Scientist: How does a nanobody grip a site that mixes greasy side chains, charges and exposed backbone? Nonpolar surface needs a close fit, while polar groups need partners to replace the water they shed. Our target is a helix-turn-helix transcriptional regulator from Rhizobiaceae.

The target sequence is: MENEHALTLWRKSHKPKAVTQAALGKALGISRWYVNRLETGNRTPSFDLAMKIERVTGGEVKARDFAKSEEAEQ

The starting nanobody is: QVQLVESGGGLVQAGGSLRLSCVVSGSISSNYTLGWYRQAPGKQRELVAAINSDGRTYYVDSVKGRFTISKDNAKKTVYLQMNSLKPEDTADYFCNLILLGEPYVDVWGQGTQVTVSS

Backbone model:
Amino acid sequence: MENEHALTLWRKSHKPKAVTQAALGKALGISRWYVNRLETGNRTPSFDLAMKIERVTGGEVKARDFAKSEEAEQ
Amino acid sequence: QVQLVESGGGLVQAGGSLRLSCVVSGSISSNYTLGWYRQAPGKQRELVAAINSDGRTYYVDSVKGRFTISKDNAKKTVYLQMNSLKPEDTADYFCNLILLGEPYVDVWGQGTQVTVSS
């Protein structure tokens, strides 16, 4: 079993349909590929992008969720 | 297109209650996040509470246990019930709607003033 990023879990939790990476990308002003790289941990968002993600997700996904540790951001 | 109208603000004594309403006009048939924000004079606008299309909610620590966000899908209205109000809750309160579909929407209401006297 694979752990998924908080942002991936947030997108997939929506009913009746998950929010796609493409839809989230449009909301954030970035490509779906960039969303994917954020979710896989291959990119860390800028401060401004992290704050926009927090607003778009209603506070459920925070800047610390893009750190790769179980602890606070390094 | 999509518009938000807040109401329910006013002057209230500390310890009192108010219920804010955010009425959405237009279509909201996609996934969304609706948040209540507030802005006191000289301060940045800050998130207070949010609700998504699934009914999941979020609150900032300073209002947990005192404020409740809820929605009525039939009326296309989101409420913020504010209990045990404190003078530091004094601010303009705004609702924000983000629709995560086609079209993407990110709109704000005009705000409603809440003033809590000591």
């Amino acid at each position: 079993m694979e752990n998924e990023h908080a942002l991936t879990l947030w997108r997939k939790s929506h009913k009746p349909k998950a929010v796609t990476q493409a839809a989230l990308g449009k909301a954030l002003g970035i490509s779906r590929w960039y969303v994917n790289r954020l979710e896989t941990g291959n990119r860390t968002p800028s401060f401004d992008l992290a704050m926009k993600i927090e607003r778009v997700t209603g506070g459920e996904v925070k800047a610390r969720d893009f750190a790769k540790s179980e602890e606070a951001e390094q | 297109q999509v518009q938000l109208v807040e109401s329910g603000g006013g002057l209230v004594q500390a310890g009192g209650s108010l219920r804010l309403s955010c009425v959405v006009s237009g279509s909201i048939s996609s996934n969304y996040t609706l948040g209540w924000y507030r802005q006191a004079p000289g301060k940045q606008r800050e998130l207070v509470a949010a609700i998504n299309s699934d009914g999941r909610t979020y609150y900032v620590d300073s209002v947990k246990g005192r404020f409740t966000i809820s929605k009525d899908n039939a009326k296309k209205t989101v409420y913020l019930q504010m209990n045990s109000l404190k003078p530091e809750d004094t601010a303009d309160y705004f609702c924000n709607l983000i629709l995560l579909g086609e079209p993407y929407v990110d709109v704000w209401g005009q705000g409603t003033q809440v003033t809590v006297s000591s």

Colleague: Every judgment about binding here comes from predicted structures, and none from measurement. Numbering runs sequentially along each chain, without an antibody scheme. The target offers helical residues such as Trp10, Ala27, Arg55 and Val56, and loop residues such as His14, Gly58 and Glu60. All swaps are in the binder, and each variant is made from, and compared with, the best design so far.

Scientist: A quick check on R56W, Y58Q and L100I together: gain, loss or wash?

Colleague: A predicted loss. Originally, Arg56 in CDR2 hydrogen-bonds to target Ser13 and forms a salt bridge with Glu60. Nearby Tyr58 meets target Gly59 and Lys62, and Leu100 in CDR3 rests on target Trp10 and Val19. The variant has no reliable docked position, and the blame cannot be divided.

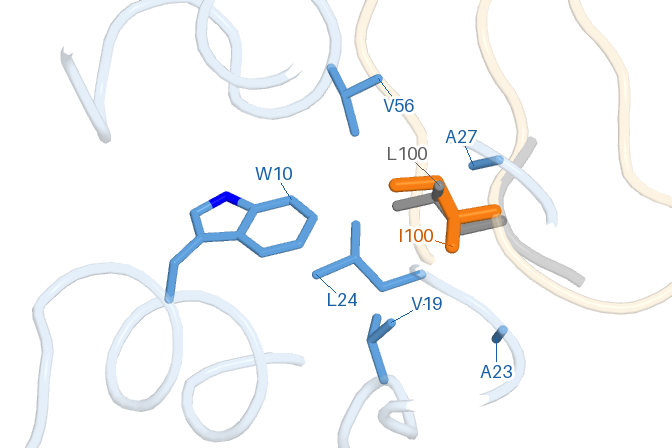
L100I near target Trp10, Val19 and Ala27, with the old side chain gray, the new one orange and target residues blue. Here and below, any dashes link polar atoms that lie close in one sampled model; the text counts only contacts that most of the models share.

Scientist: Would R56S alone be a step backward?

Colleague: Yes, predicted binding worsens, and the model cannot place the binder with confidence. Serine is short and neutral, so losing the charge pairing with target Glu60 is a likely cause.

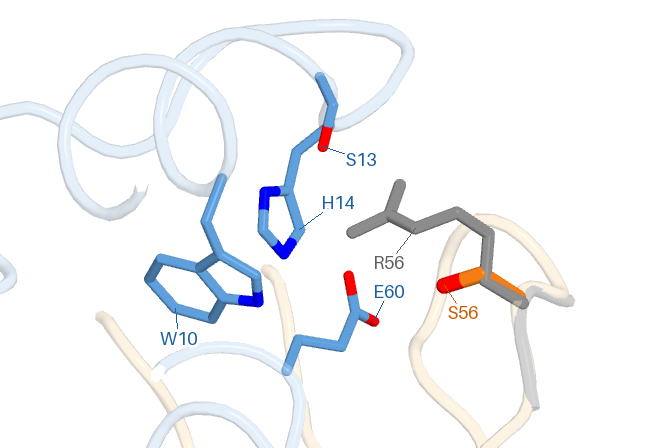
R56S laid onto the earlier design's pose, with target Trp10, Ser13, His14 and Glu60.

Scientist: After Y58H and D106F, does predicted binding go down?

Colleague: Yes, it goes down, with no trustworthy pose. Histidine shortens the ring that reaches target Lys62, while phenylalanine removes the CDR3 carboxylate that pairs with target Arg55. Either could matter.

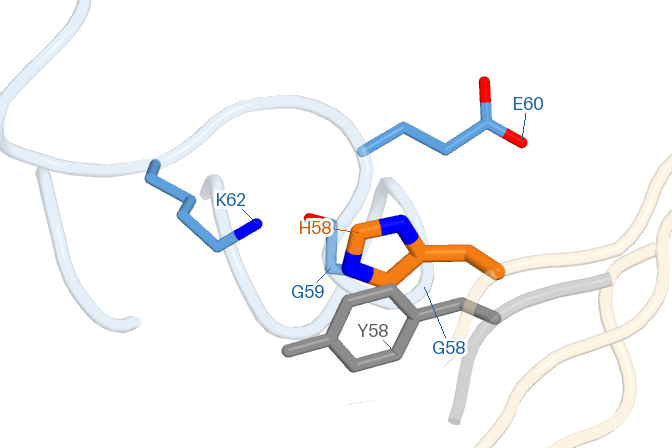
Y58H beside target Gly58, Gly59, Glu60 and Lys62.

Scientist: Would Y58I with D106S outcompete the best design so far?

Colleague: No, it is predicted to lose, and its placement is uncertain. Isoleucine cannot reproduce tyrosine's hydrogen bond to target Lys62, and serine offers target Arg55 no charge. Losing the acid is common to this variant and the previous one, but both also change position 58.

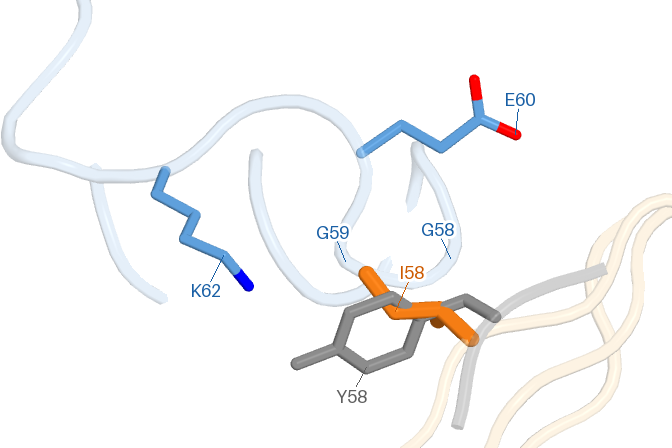
Y58I with target Gly58, Gly59, Glu60 and Lys62.

Scientist: Which way does affinity move with S53E, I98L and E102T?

Colleague: Downward, by prediction. Ser53 in CDR2 only grazes target His14. In CDR3, Ile98 lies against target Arg55 and Val56, and Glu102 pairs with target Lys26. The swaps move a negative charge and alter a hydrophobic shape, but without a dependable pose I cannot separate those effects.

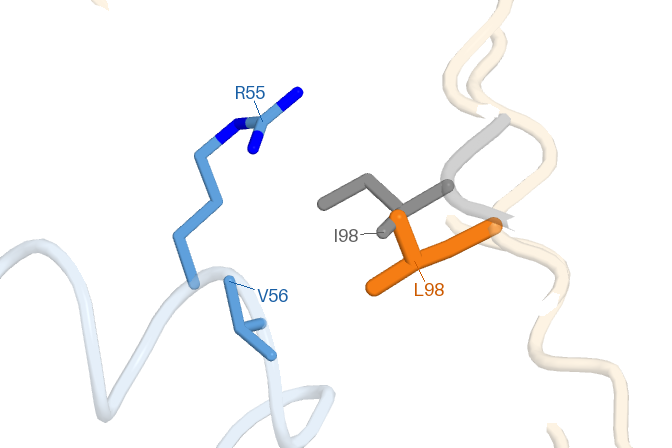
I98L next to target Arg55 and Val56.

Scientist: Does R56F leave affinity intact?

Colleague: No, predicted affinity drops, and no convincing complex emerges. Phenylalanine is bulky but can neither hydrogen-bond to target Ser13 nor balance the charge of Glu60. Taken with serine, this suggests position 56 needs more than a particular size, probably a positive charge.

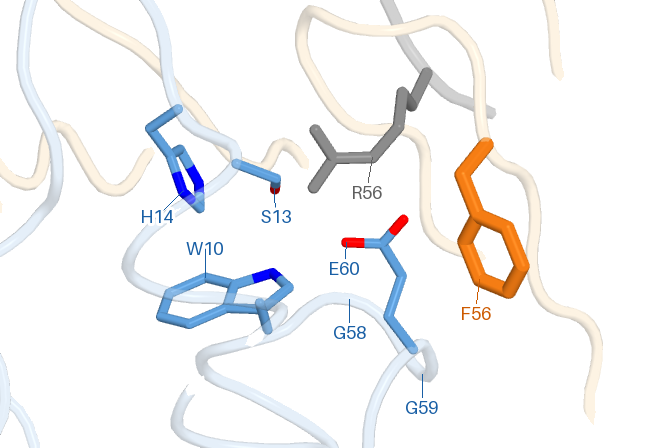
R56F among target Trp10, Ser13, His14 and Glu60.

Scientist: How about N31L with T33N: gain, loss or wash?

Colleague: A wash in the predictions, so neither is kept. In CDR1, Asn31 touches target His14 and Val19 and hydrogen-bonds to the Lys17 backbone, while Thr33 bonds to the target's Val56 backbone. Their replacements only brush the surface. The contacts do not explain why this costs so little.

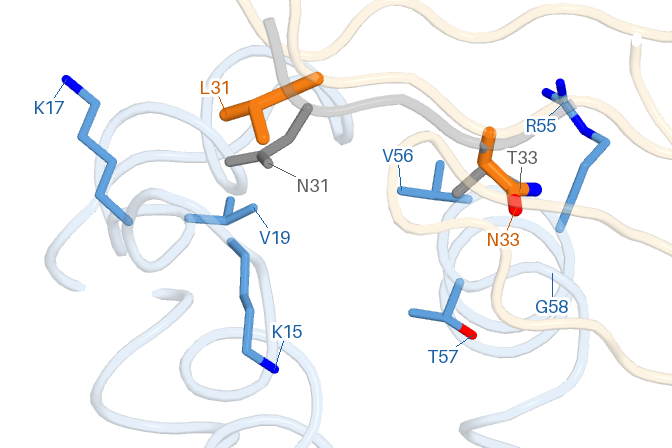
T33N and N31L with target Lys15, Lys17, Val19, Arg55 and Val56.

Scientist: Would Y58N set the binder back?

Colleague: No, it is a predicted step forward, and Asn58 is carried on. Tyrosine's contact with target Gly59 and its bond to Lys62 give way to a hydrogen bond with the target's Gly58 backbone. Glycine leaves its backbone accessible, and a short amide may suit that loop better than a large ring.

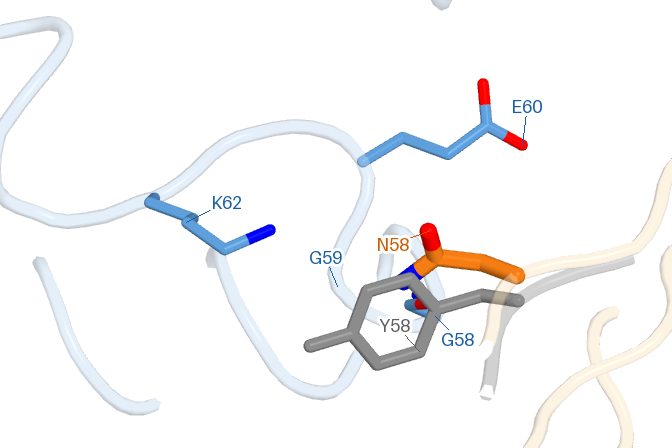
Y58N alongside target Gly58, Gly59, Glu60 and Lys62.

Scientist: With D54N, G101E and D106E, does modelled binding fall?

Colleague: No, it rises, and all three stay. Asp54 in CDR2 touches target His14 and Lys15 and bonds to the Lys15 backbone, whereas Asn54 just skims His14 here. Position 101 in CDR3 has no lasting contact either way. The longer Glu106 keeps the salt bridge to target Arg55.

Elsewhere, Thr33 settles against target Val56, and Tyr104 against target Ala23 and Lys26. However, Asn31 leaves target His14, Asn96 loses its bond to target Arg55, and Glu102 loses its bridge to target Lys26. Better packing may outweigh those losses, but no single swap earns the credit.

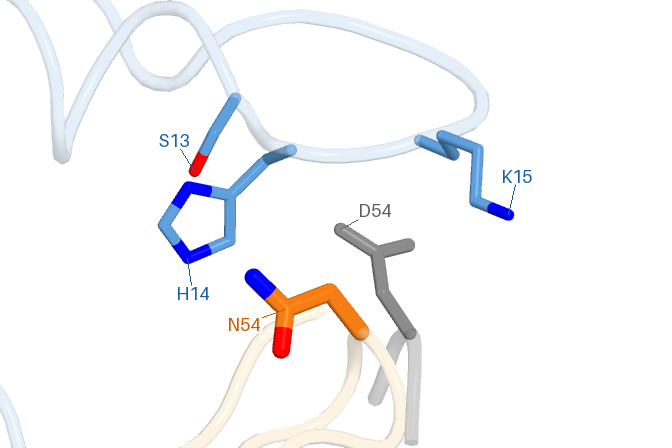
D54N near target Ser13, His14 and Lys15.

Scientist: Would L34I with R56K beat the best design so far for the target?

Colleague: Yes, by a wide predicted margin, and both are carried forward. Position 34 in CDR1 has no steady contact before or after. Lys56 preserves arginine's salt bridge to target Glu60 and also lies snugly against that residue. This fits the idea that positive charge matters there, although Ile34 could contribute indirectly by adjusting the binder's fold.

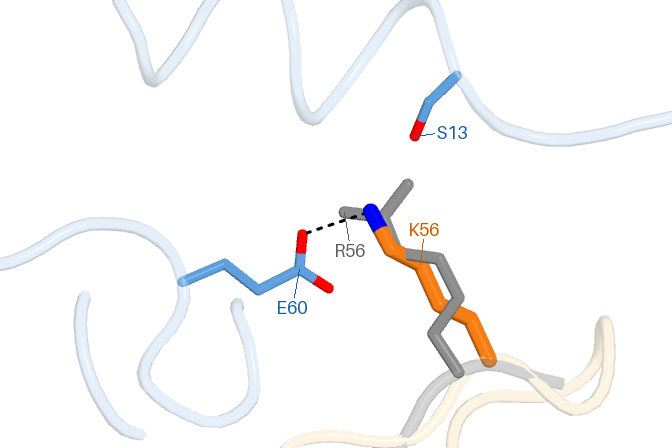
R56K with target Ser13 and Glu60.

Scientist: In which direction does Y104F take affinity?

Colleague: Downward in the model. Both rings at this CDR3 position cover target Ala23, Lys26 and Ala27, so the contacts leave the loss unexplained. Only the hydroxyl is missing, and it may help at a partly water-exposed edge.

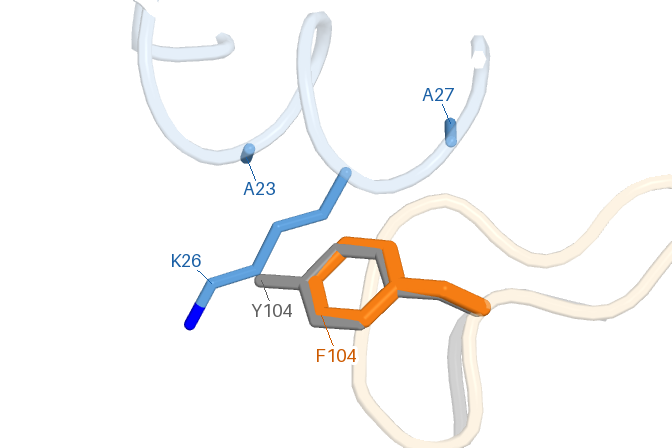
Y104F against target Ala23, Lys26 and Ala27.

Scientist: Does affinity survive K56S, I98L and L100S intact?

Colleague: No, predicted affinity drops sharply, and the binder has no credible placement. Serines replace both the lysine paired with target Glu60 and the leucine resting on target Trp10, while the side chain against target Arg55 and Val56 changes shape. Several supports are disturbed at once.

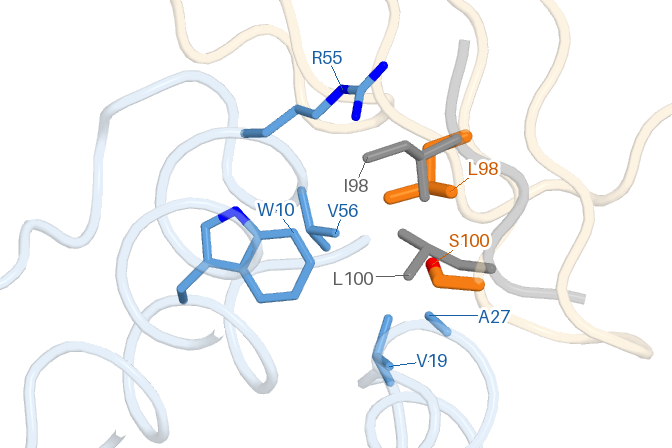
L100S and I98L with target Trp10, Val19, Arg55 and Val56.

Scientist: Are N52F, L100I and Y104W together a gain, a loss or a wash?

Colleague: A large predicted loss, with the docking unresolved. Asn52 in CDR2 has only a glancing contact with target His14. Phenylalanine there and tryptophan over target Ala23 and Ala27 add bulk, while isoleucine shifts the branching beside target Trp10. Crowding is possible, but I cannot say where.

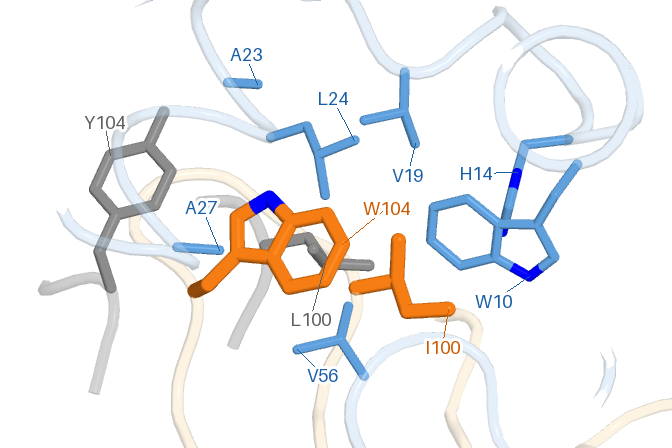
Y104W and L100I near target Trp10, Val19, Ala23 and Ala27.

Scientist: Would L100A be a backward step?

Colleague: Yes, predicted binding is far worse. Leucine reaches target Trp10, whereas alanine meets Val19 instead. Ile98 shifts from target Arg55 to Lys52. New hydrogen bonds, from Asn31 to target His14 and from Asn58 to the target's Gly59 backbone, do not compensate. This single swap suggests that leucine's fit against the tryptophan is a major anchor.

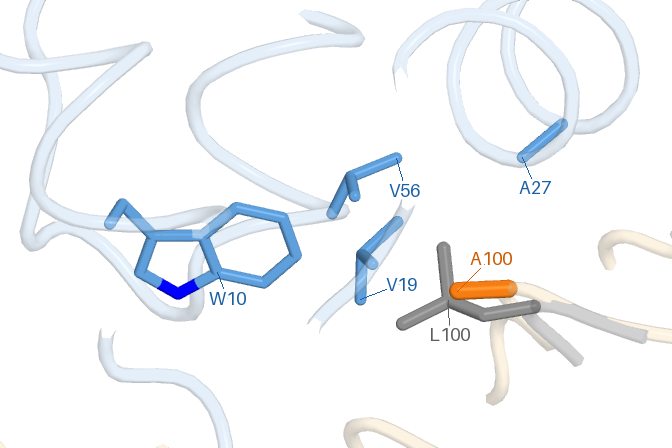
L100A with target Trp10, Val19, Ala27 and Val56.

Scientist: Does computed binding go down after Y104L?

Colleague: Yes, it does. Leucine retains target Ala27, forms a backbone-to-backbone hydrogen bond with it and reaches Lys52, but gives up Ala23 and Lys26. Leu100 and Glu102 pick up contacts, while Thr33, Asn54 and Ile98 each lose some hold on the target. Tyrosine's flat ring may seat the binder better on this helix, though phenylalanine suggests a ring alone is insufficient.

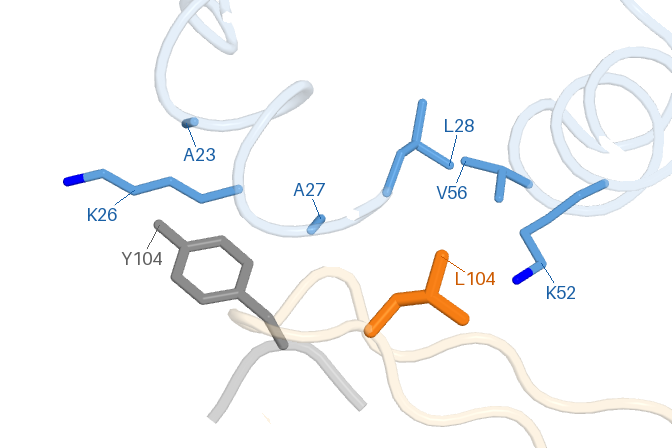
Y104L beside target Ala23, Lys26, Ala27 and Lys52.

Scientist: Would N31I with L100F outcompete the best design so far?

Colleague: No, it is expected to lose heavily. Ile31 presses on target His14 and Lys17, where asparagine made only faint contact with His14 and Val19. Phe100 keeps target Trp10 and adds Val19, Ala27 and Val56. Asn54 and Glu101 gain contacts too. Yet Thr33 loses target Val56, backbone bond included, and Tyr104 loses target Ala27. The larger ring may displace its neighbors, although Ile31 could share the blame.

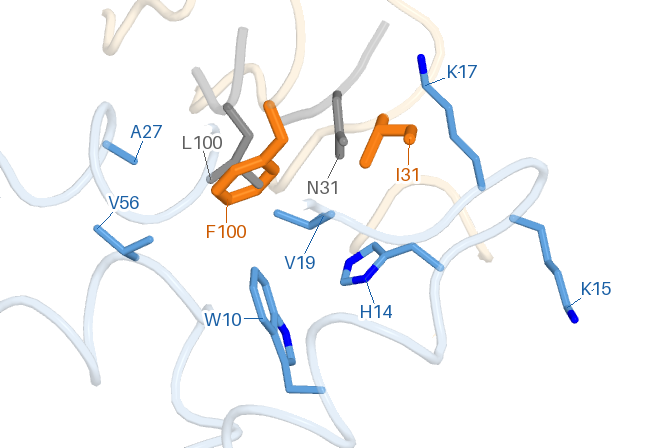
L100F and N31I with target Trp10, His14, Lys17, Ala27 and Val56.

Scientist: Where does affinity head with I98V?

Colleague: Downward, as modelled. Valine, one carbon smaller, still meets target Val56 but no longer Arg55. Glu106 moves snugly against that arginine without making up the difference. Arginine has a nonpolar stem, and isoleucine's extra reach probably helps cover it.

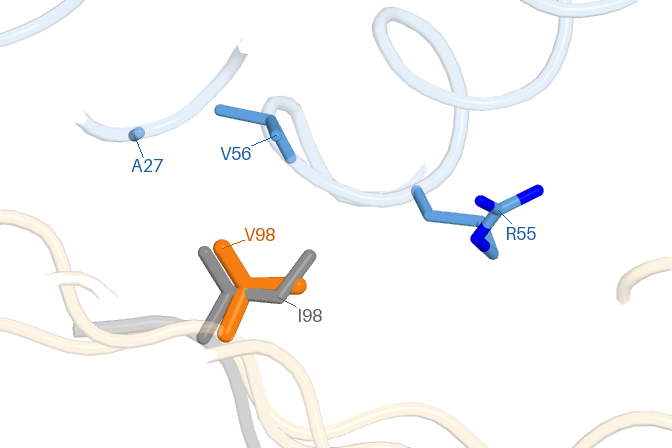
I98V near target Ala27, Arg55 and Val56.

Scientist: Do N58A and Y104W leave affinity intact?

Colleague: No, the predicted drop is large, and no pose is dependable. Asn58 bonds to the target's Gly58 backbone and by now also leans on Glu60, and alanine lacks the amide for that bond. Tryptophan may fit poorly over target Ala23, Lys26 and Ala27, but neither swap is tested alone.

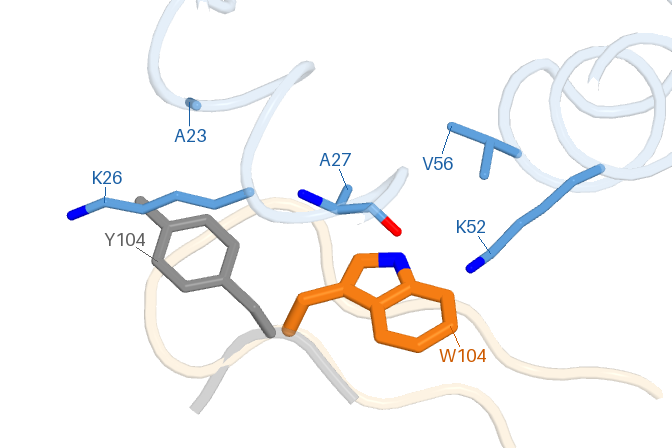
Y104W with target Ala23, Lys26, Ala27, Lys52 and Val56.

Scientist: Gain, loss or wash for I98N, L100F and Y104L?

Colleague: A heavy predicted loss. Asn98 keeps target Val56 but drops Arg55. Phe100 spreads from target Trp10 onto Val19, Leu24 and Ala27. Leu104 touches target Ala27 and Val56 and bonds backbone-to-backbone with Ala27, but abandons Ala23 and Lys26. Glu102 and Glu106 gain packing, while Asn54 loses its bond to the target's Lys15 backbone. The added contacts apparently cannot replace the previous fit.

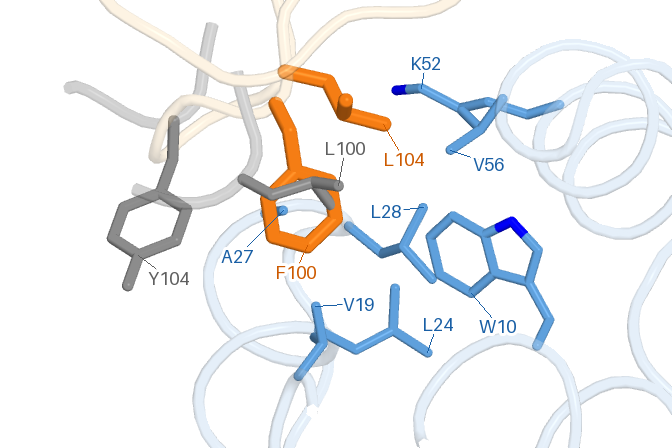
L100F and Y104L among target Trp10, Val19, Leu24, Ala27 and Val56.

Scientist: Which design comes out best overall?

Colleague: The one carrying L34I, D54N, R56K, Y58N, G101E and D106E. Its modelled interface is confident, and it is predicted to bind far better than the start.

Its sequence is: QVQLVESGGGLVQAGGSLRLSCVVSGSISSNYTIGWYRQAPGKQRELVAAINSNGKTNYVDSVKGRFTISKDNAKKTVYLQMNSLKPEDTADYFCNLILLEEPYVEVWGQGTQVTVSS

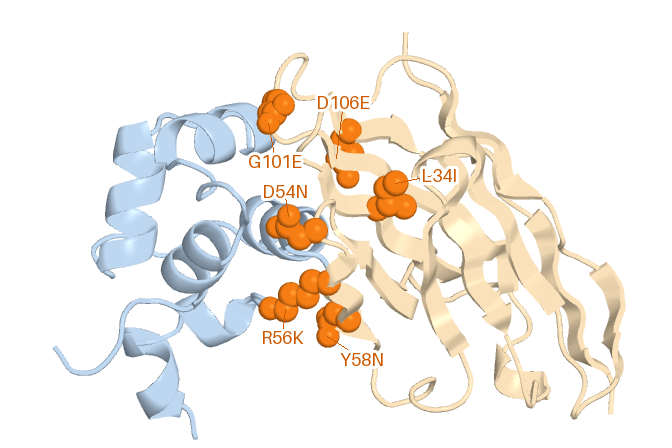
The final complex, with the target pale blue, the binder pale orange and side chains that differ from the start as orange spheres.

Scientist: So what does this target want from a binder?

Colleague: The predictions favor a closely fitted CDR3: Leu100 against target Trp10, Ile98 across target Arg55 and Val56, and Tyr104 along target Ala23, Lys26 and Ala27. They favor complementary charges, with Lys56 facing target Glu60 and Glu106 facing target Arg55, which the framework's Tyr37 and Trp108 also flank. Small polar side chains suit the exposed backbone: in the final model, Asn58, Asn54 and Thr33 bond to target Gly58, Lys15 and Val56 respectively, though only Asn58 has a gain isolated to it.

The predictions argue against neutral residues at binder position 56, shrinking Ile98 or Leu100, and replacing Tyr104, even with phenylalanine. Extra bulk at 100 or 104 and loss of the acid at 106 also look unfavorable, but only in combination with other swaps. Above all, they favor keeping these fits over collecting additional contacts.